# Fitting a nanobody to an Enterococcus CENP-V/GFA domain protein

This site on a CENP-V/GFA domain-containing protein from Enterococcus mixes methionines, isoleucines and aromatic rings with asparagines and glutamates. A binder must cover the oily groups without stranding the polar ones away from water or a partner.

Target: MKTGTCLCGKVSIEVKDFHSEVGACHCSMCRKWSSGPLMTVEGGTSENITIKNEHLVTKYKSSEWAERGFCSCCGSNLFYHLLAMDTYNIPIGLFEDKEGTELSLEVYYDQKPNYYSFKNDTKKLTEADIMRMIQENFHE

Starting nanobody, the first lead: EVQLVESGGGLVQPGRSLTLSCAASGFVSEFSIIGWYRQAPGKQRELVAAILGSIALAADSVKGRFTISRDNAKNSIYLQMNSLRPEDTALYYCAAKDRSNNRVYWGQGTQVTVSS

Structure prediction before any mutation:
């Protein structure tokens, strides 16, 4: 169990089963929202997380399938919520205790601008790669 | 056992919209992947839109026009189809993969016909 907090400290997110793999999303929406790739850990479903002072969270429906939550007091990005699967991705920067975390996955790599790169040894997936993975999952 | 049943197909004019529904029996929230496929006569079945983990995407041919969504309260998966074209004419299937046993379930399909 690990707890992340927003910049002002008023909102906190507790993650029961904490997964240490960090993913980076390079899509244009994540870059506009975060001024860089959105780097998150998997928070799991709503059963795996607890949001304290949730009344201070503003939710923005950024697409037909997702909401992005941020603190109404300080503006800290708190989560990406994929509604259809009830899954949360939580910015890794909210957590003080990052023991064992490592950037291992980059998605929408085809949308990554050239002005940055990570030295980490990561799995890099373009949108086409993700589409192929989905099709392969339905053949099994 | 999970069963998927599609509905909402029909005959529509080009440029119009249609919403397909897929009713799932059981716990749809337990799926690792959900998606919509289509198959036109004489063509191979193709993926239209899907959600895998925290990622939602659509095929290039329908990007910006079709959106996959879900209503947990109604245990249903939807495909919103806007700006329909004659080439969207096909039998549309919903599909889902069970997280716990990795089984893939398919619906029987609903026909969409886009014609003047």
């Amino acid at each position: 169990m690990k707890t992340g907090t927003c910049l002002c400290g008023k909102v906190s997110i507790e993650v029961k089963d904490f997964h240490s793999e960090v993913g980076a999303c390079h899509c244009s929406m994540c870059r506009k929202w975060s001024s860089g790739p959105l780097m998150t850990v998997e928070g799991g479903t709503s059963e795996n997380i607890t949001i304290k002072n949730e009344h201070l969270v503003t939710k923005y429906k950024s697409s037909e399938w997702a909401e992005r939550g941020f603190c109404s007091c300080c503006g800290s990005n708190l989560f990406y919520h994929l509604l259809a699967m009830d899954t949360y991705n939580i910015p890794i920067g909210l957590f003080e205790d990052k023991e064992g975390t490592e950037l291992s996955l980059e998605v929408y790599y085809d949308q990554k601008p050239n002005y940055y790169s990570f030295k980490n040894d990561t799995k890099k997936l373009t949108e086409a790669d993700i589409m192929r993975m989905i099709q392969e999952n339905f053949h099994e | 056992e999970v069963q998927l049943v599609e509905s909402g197909g029909g005959l529509v004019q080009p440029g119009r919209s249609l919403t397909l529904s897929c009713a799932a029996s059981g716990f749809v929230s337990e799926f690792s992947i959900i998606g919509w496929y289509r198959q036109a006569p004489g063509k191979q079945r193709e993926l239209v839109a899907a959600i895998l983990g925290s990622i939602a995407l659509a095929a290039d041919s329908v990007k910006g026009r079709f959106t996959i969504s879900r209503d947990n309260a109604k245990n249903s998966i939807y495909l919103q189809m806007n700006s329909l074209r004659p080439e969207d004419t096909a039998l549309y299937y919903c599909a889902a993969k069970d997280r716990s046993n990795n089984r893939v379930y398919w619906g029987q399909g609903t026909q969409v016909t886009v014609s003047s």

All structures and binding changes here are computed predictions, not laboratory measurements. Numbering is sequential along each chain rather than by an antibody scheme, and substitutions always belong to the binder.

## Round 1: p.Leu57Ile

Q: Binder Leu57, in CDR2, rests on target helix residues Ile130 and Met131. Is p.Leu57Ile a tighter or looser binder than the current lead?

A: Neither; predicted affinity is about equal. Ile57 also reaches target Glu127 and Ile134, without evident benefit. The starting design stays.

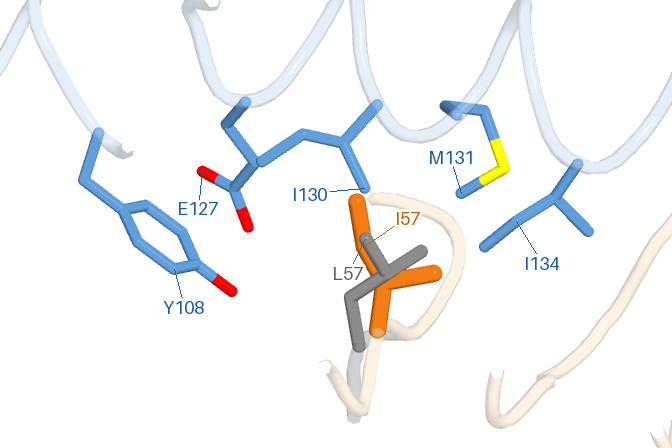
p.Leu57Ile, old side chain gray and new orange, with target residues including Ile130 and Met131 in blue. Dashes in these pictures mark polar contacts in a single prediction; the text goes by what most predictions agree on, which may be fewer bonds.

## Round 2: p.Leu52Lys, p.Ala56Val, p.Leu57Ile

Q: In CDR2, Leu52 touches target Ile134, Ala56 target Trp65, and Leu57 target Ile130 and Met131. Does this variant hold on more tightly?

A: Seemingly not; its modelled grip stays similar, and it is set aside. Lys52 still meets target Ile134, perhaps through its hydrocarbon stem. Val56 adds a backbone hydrogen bond to target Tyr108, and Ile57 reaches target Glu127.

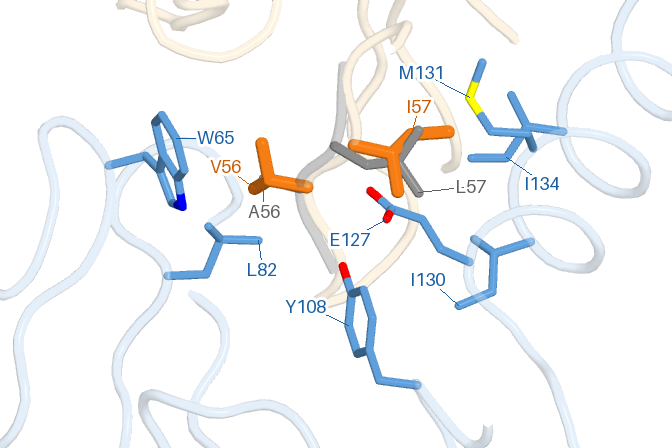
p.Leu57Ile and p.Ala56Val with target Trp65, Tyr108, Ile130 and Met131.

## Round 3: p.Ile34Phe

Q: Binder Ile34, in CDR1, lies against target Met85. Does p.Ile34Phe help or harm binding?

A: It harms predicted binding and is dropped. No reliable placement emerges; the larger ring may fit poorly among its present neighbours.

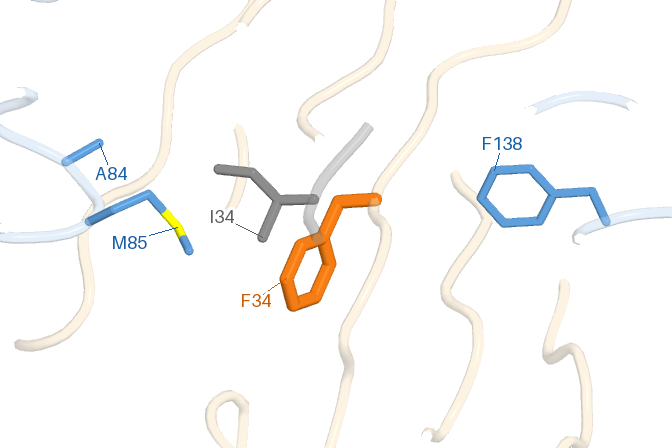
p.Ile34Phe with target Ala84, Met85 and Phe138.

## Round 4: p.Ile33Met, p.Ile55Tyr, p.Val104Phe

Q: Ile33 (CDR1) touches target Asn137 and Phe138; Ile55 (CDR2), target Val107, Tyr108 and Ile130; and Val104 (CDR3), target Phe138. What happens to binding when all three change?

A: It is predicted to go down, so the current lead stands. The bound arrangement is uncertain. Crowding is plausible, but no single substitution can be blamed.

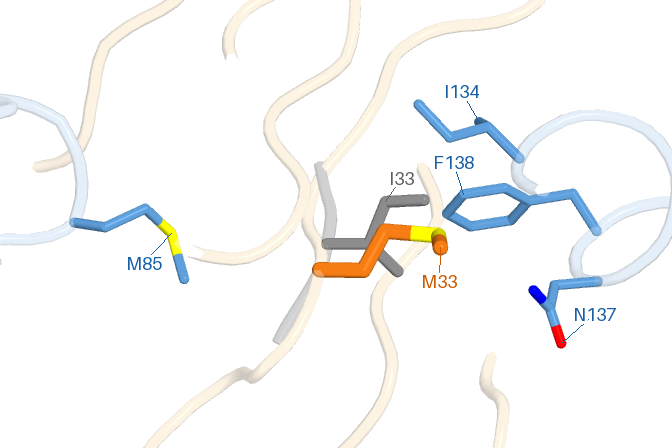
p.Ile33Met with target Met85, Ile134, Asn137 and Phe138.

## Round 5: p.Ala56Val

Q: Binder Ala56 sits against target Trp65. Would p.Ala56Val alone hurt how the binder sticks?

A: No, little effect is predicted, and alanine stays. Valine keeps that contact and again makes a backbone hydrogen bond to target Tyr108, suggesting room for a small branch but no reward.

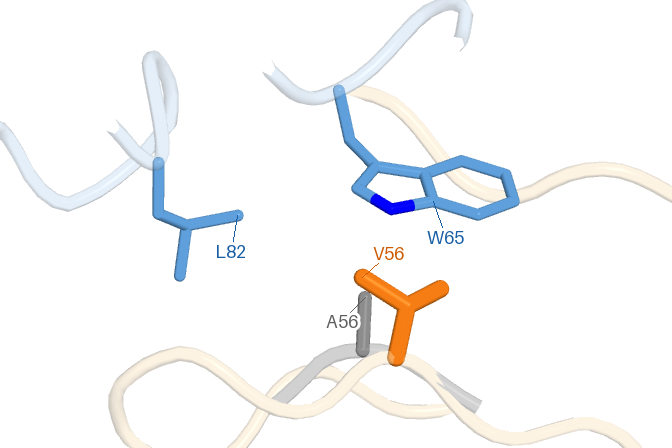
p.Ala56Val with target Trp65 and Leu82.

## Round 6: p.Ala58Ser

Q: Binder Ala58, in CDR2, grazes target Glu127 and Met131. With p.Ala58Ser, is binding predicted to drop?

A: No, it is predicted to stay level, and serine is not kept. It only brushes target Met131, so its hydroxyl apparently finds no useful partner.

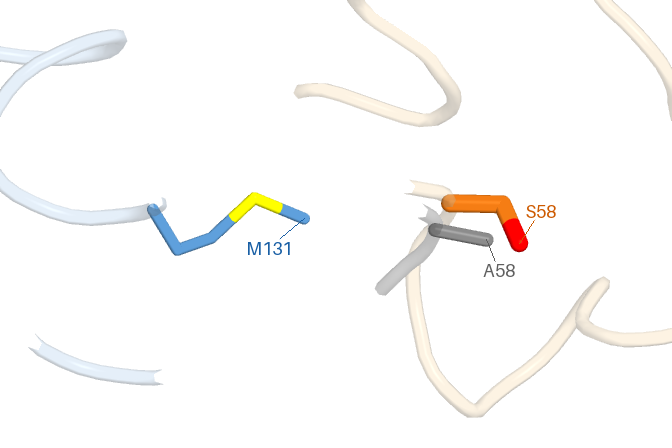
p.Ala58Ser with target Met131.

## Round 7: p.Val104Trp

Q: Val104 is one of several binder residues around target Phe138. Is p.Val104Trp tighter or looser than the current lead?

A: Looser, by prediction, so valine stays. The variant has no dependable pose; tryptophan may overfill this cluster.

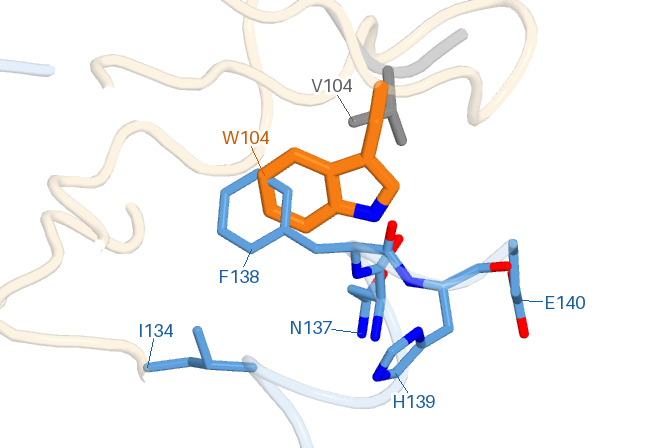
p.Val104Trp laid onto the earlier design's pose, with target Asn137, Phe138 and Glu140.

## Round 8: p.Phe31Glu

Q: Binder Phe31, in CDR1, makes glancing contact with target Met85. Does p.Phe31Glu hold on more tightly?

A: Seemingly not; its computed grip loosens, and it is discarded. Its contacts cannot be assigned. A charge may be unwelcome beside methionine, or the ring may support the loop's shape.

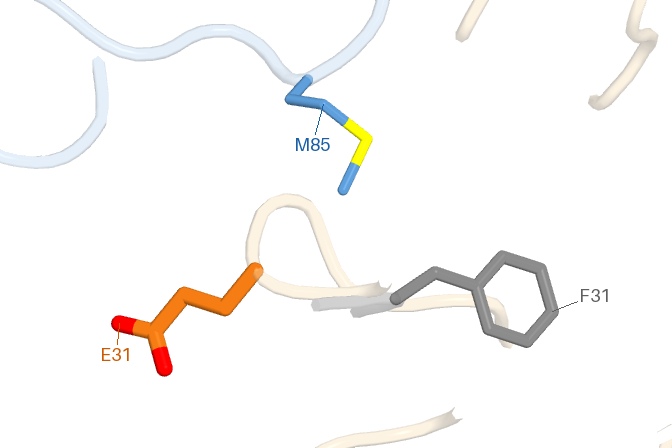
p.Phe31Glu laid onto the earlier design's pose, with target Met85.

## Round 9: p.Ile51Val, p.Ile55Val, p.Leu57Met

Q: In CDR2, Ile51 meets target Met85; Ile55, target Val107, Tyr108 and Ile130; and Leu57, target Ile130 and Met131. Do these substitutions help or harm?

A: Neither, really, in the prediction; none is kept. Val51 gains target Leu82 and Met57 gains target Glu127 and Ile134, while Val55 loses target Val107 and binder Thr67 loses target Trp65. Gains and losses may cancel.

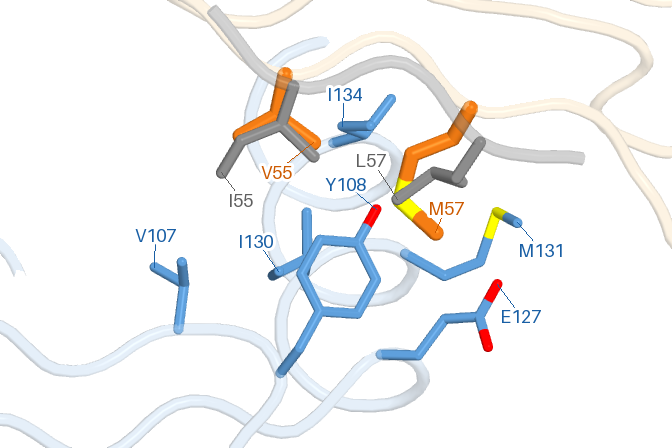
p.Leu57Met and p.Ile55Val with target Val107, Tyr108, Ile130 and Met131.

## Round 10: p.Ser32Leu, p.Leu57Tyr, p.Lys97Pro

Q: Ser32 (CDR1) skims target Met85, Leu57 touches target Ile130 and Met131, and Lys97 (CDR3) hydrogen-bonds to target Asn137. What happens to binding in this variant?

A: It is expected to fall, so the current lead remains. No convincing complex is modelled. Proline cannot make lysine's side-chain hydrogen bond and tyrosine may crowd the helix, but the effects cannot be separated.

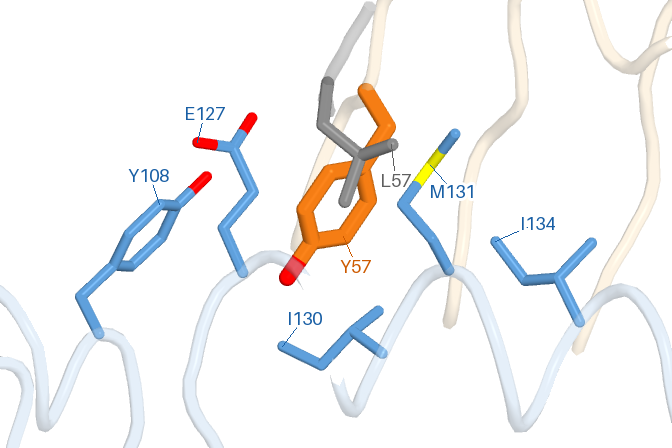
p.Leu57Tyr with target Glu127, Ile130, Met131 and Ile134.

## Round 11: p.Ser32Phe

Q: Binder Ser32 scarcely reaches target Met85. Would p.Ser32Phe hurt binding?

A: No real effect is predicted, and serine stays. The ring finds no lasting target contact, so it may point away from the interface.

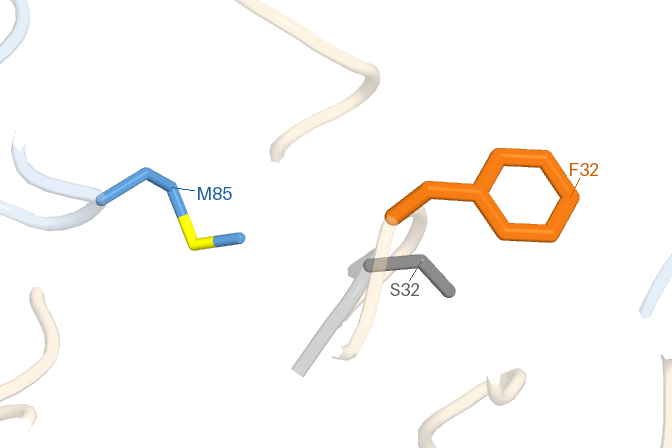
p.Ser32Phe with target Met85.

## Round 12: p.Gly53Val

Q: Binder Gly53, in CDR2, lightly contacts target Leu82, Met85 and Thr87. Assuming p.Gly53Val, is binding predicted to drop?

A: Yes, it is predicted to drop, and glycine stays. The variant's placement is unclear. This spot may need glycine's small size or backbone freedom.

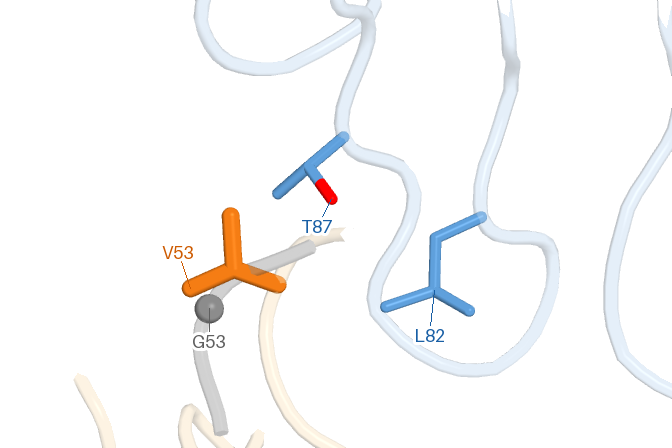
p.Gly53Val with target Leu82 and Thr87.

## Round 13: p.Ala58Phe

Q: Binder Ala58 only just meets target Glu127 and Met131. Is p.Ala58Phe tighter or looser than the current lead?

A: Tighter, by prediction, and it becomes the current lead. Phe58 settles against target Trp65. Its ring probably supplies aromatic packing beyond the reach of alanine or serine.

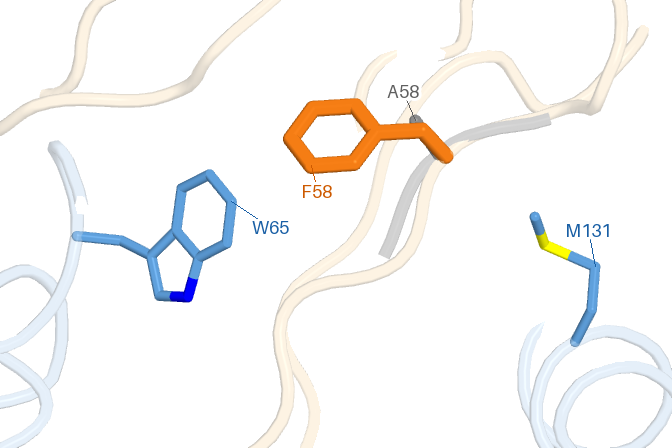
p.Ala58Phe with target Trp65 and Met131.

## Round 14: p.Ile33Val, p.Ile34Phe, p.Leu57Ile

Q: In the Phe58 lead, Ile33 touches target Asn137 and Phe138; Ile34, target Met85; and Leu57, target Tyr108, Glu127, Ile130 and Met131. Does this variant hold on more tightly?

A: Seemingly yes; the predicted gain is large, and all three carry forward. Val33 adds target Ile134, Phe34 keeps target Met85, and Ile57 gives up target Tyr108. Binder Asp60 now approaches target Glu127, a potentially repulsive pairing.

These contacts do not explain so large a gain. Singly, in the starting design, Phe34 lowers predicted binding and Ile57 is neutral. Perhaps the smaller Val33, or Phe58, lets the new ring fit, but no variant isolates the cause.

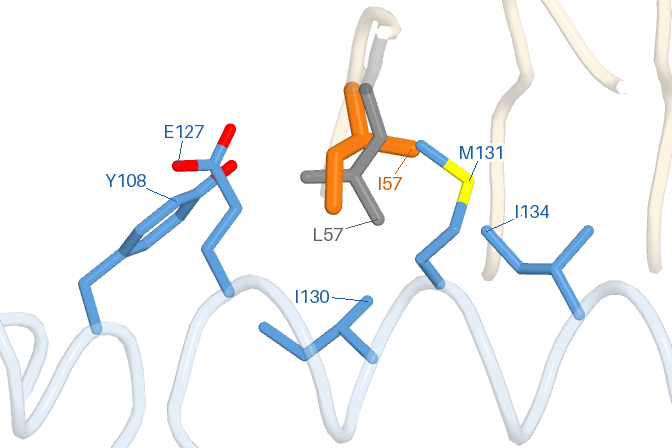
p.Leu57Ile with target Tyr108, Glu127, Ile130 and Met131.

## Round 15: p.Ala50Tyr, p.Gly53Ala, p.Ile57Leu

Q: In CDR2, Ala50 abuts target Ile134, Gly53 makes a backbone hydrogen bond to target Thr87, and Ile57 meets target Glu127, Ile130 and Met131. Do these substitutions help or harm?

A: They greatly harm predicted binding and are dropped. No trustworthy pose remains. Tyrosine may collide with the helix, and alanine may disturb position 53 as valine might, though individual effects are unknown.

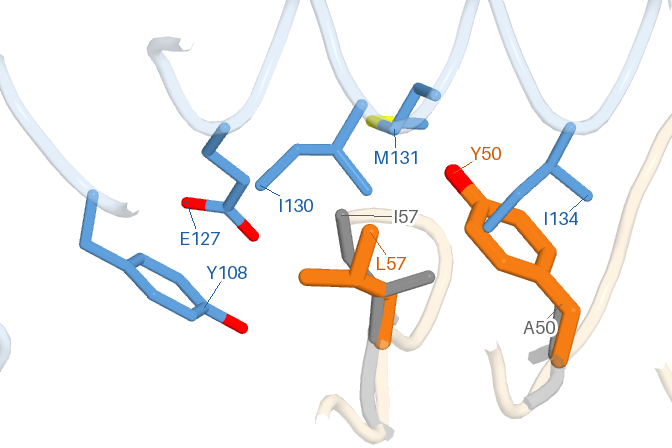
p.Ile57Leu and p.Ala50Tyr with target Ile130, Met131 and Ile134.

## The resulting design

The best design comes from round 14. It carries p.Ile33Val, p.Ile34Phe, p.Leu57Ile and p.Ala58Phe, and is predicted to bind far better than the start, with moderate confidence in its interface.

Final sequence: EVQLVESGGGLVQPGRSLTLSCAASGFVSEFSVFGWYRQAPGKQRELVAAILGSIAIFADSVKGRFTISRDNAKNSIYLQMNSLRPEDTALYYCAAKDRSNNRVYWGQGTQVTVSS

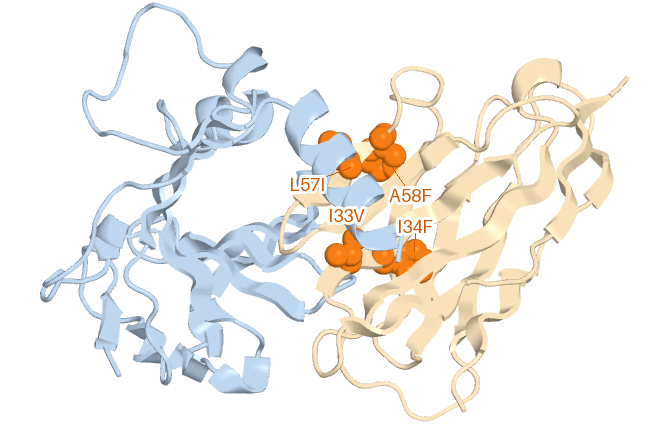
The final complex, target pale blue and binder pale orange, with the substituted side chains as orange spheres.

## What this target wants

The predictions favor closely fitted hydrophobic side chains. Binder Leu47, Ala50, Leu52, Ile55 and Ile57 cover the target helix around Ile130, Met131 and Ile134, while binder Val33, Tyr37, Ala95, Val104 and Trp106 surround target Phe138. The clearest single gain is an aromatic ring at binder position 58 against target Trp65. Binder Phe34 against target Met85 is favored only in the combination with Val33, Ile57 and Phe58.

Polar contacts complete the modelled interface: binder Ser54 with target Tyr80 and Asn89, Lys63 with target Glu127, and Lys97 with target Asn137 and Glu140.

In the binder, the predictions favor keeping Gly53 and avoiding glutamate at 31, large rings at 104 and, less certainly, bulk at 50 or 55. Extra contacts alone need not help, and a substitution disfavored by itself may fit in different company.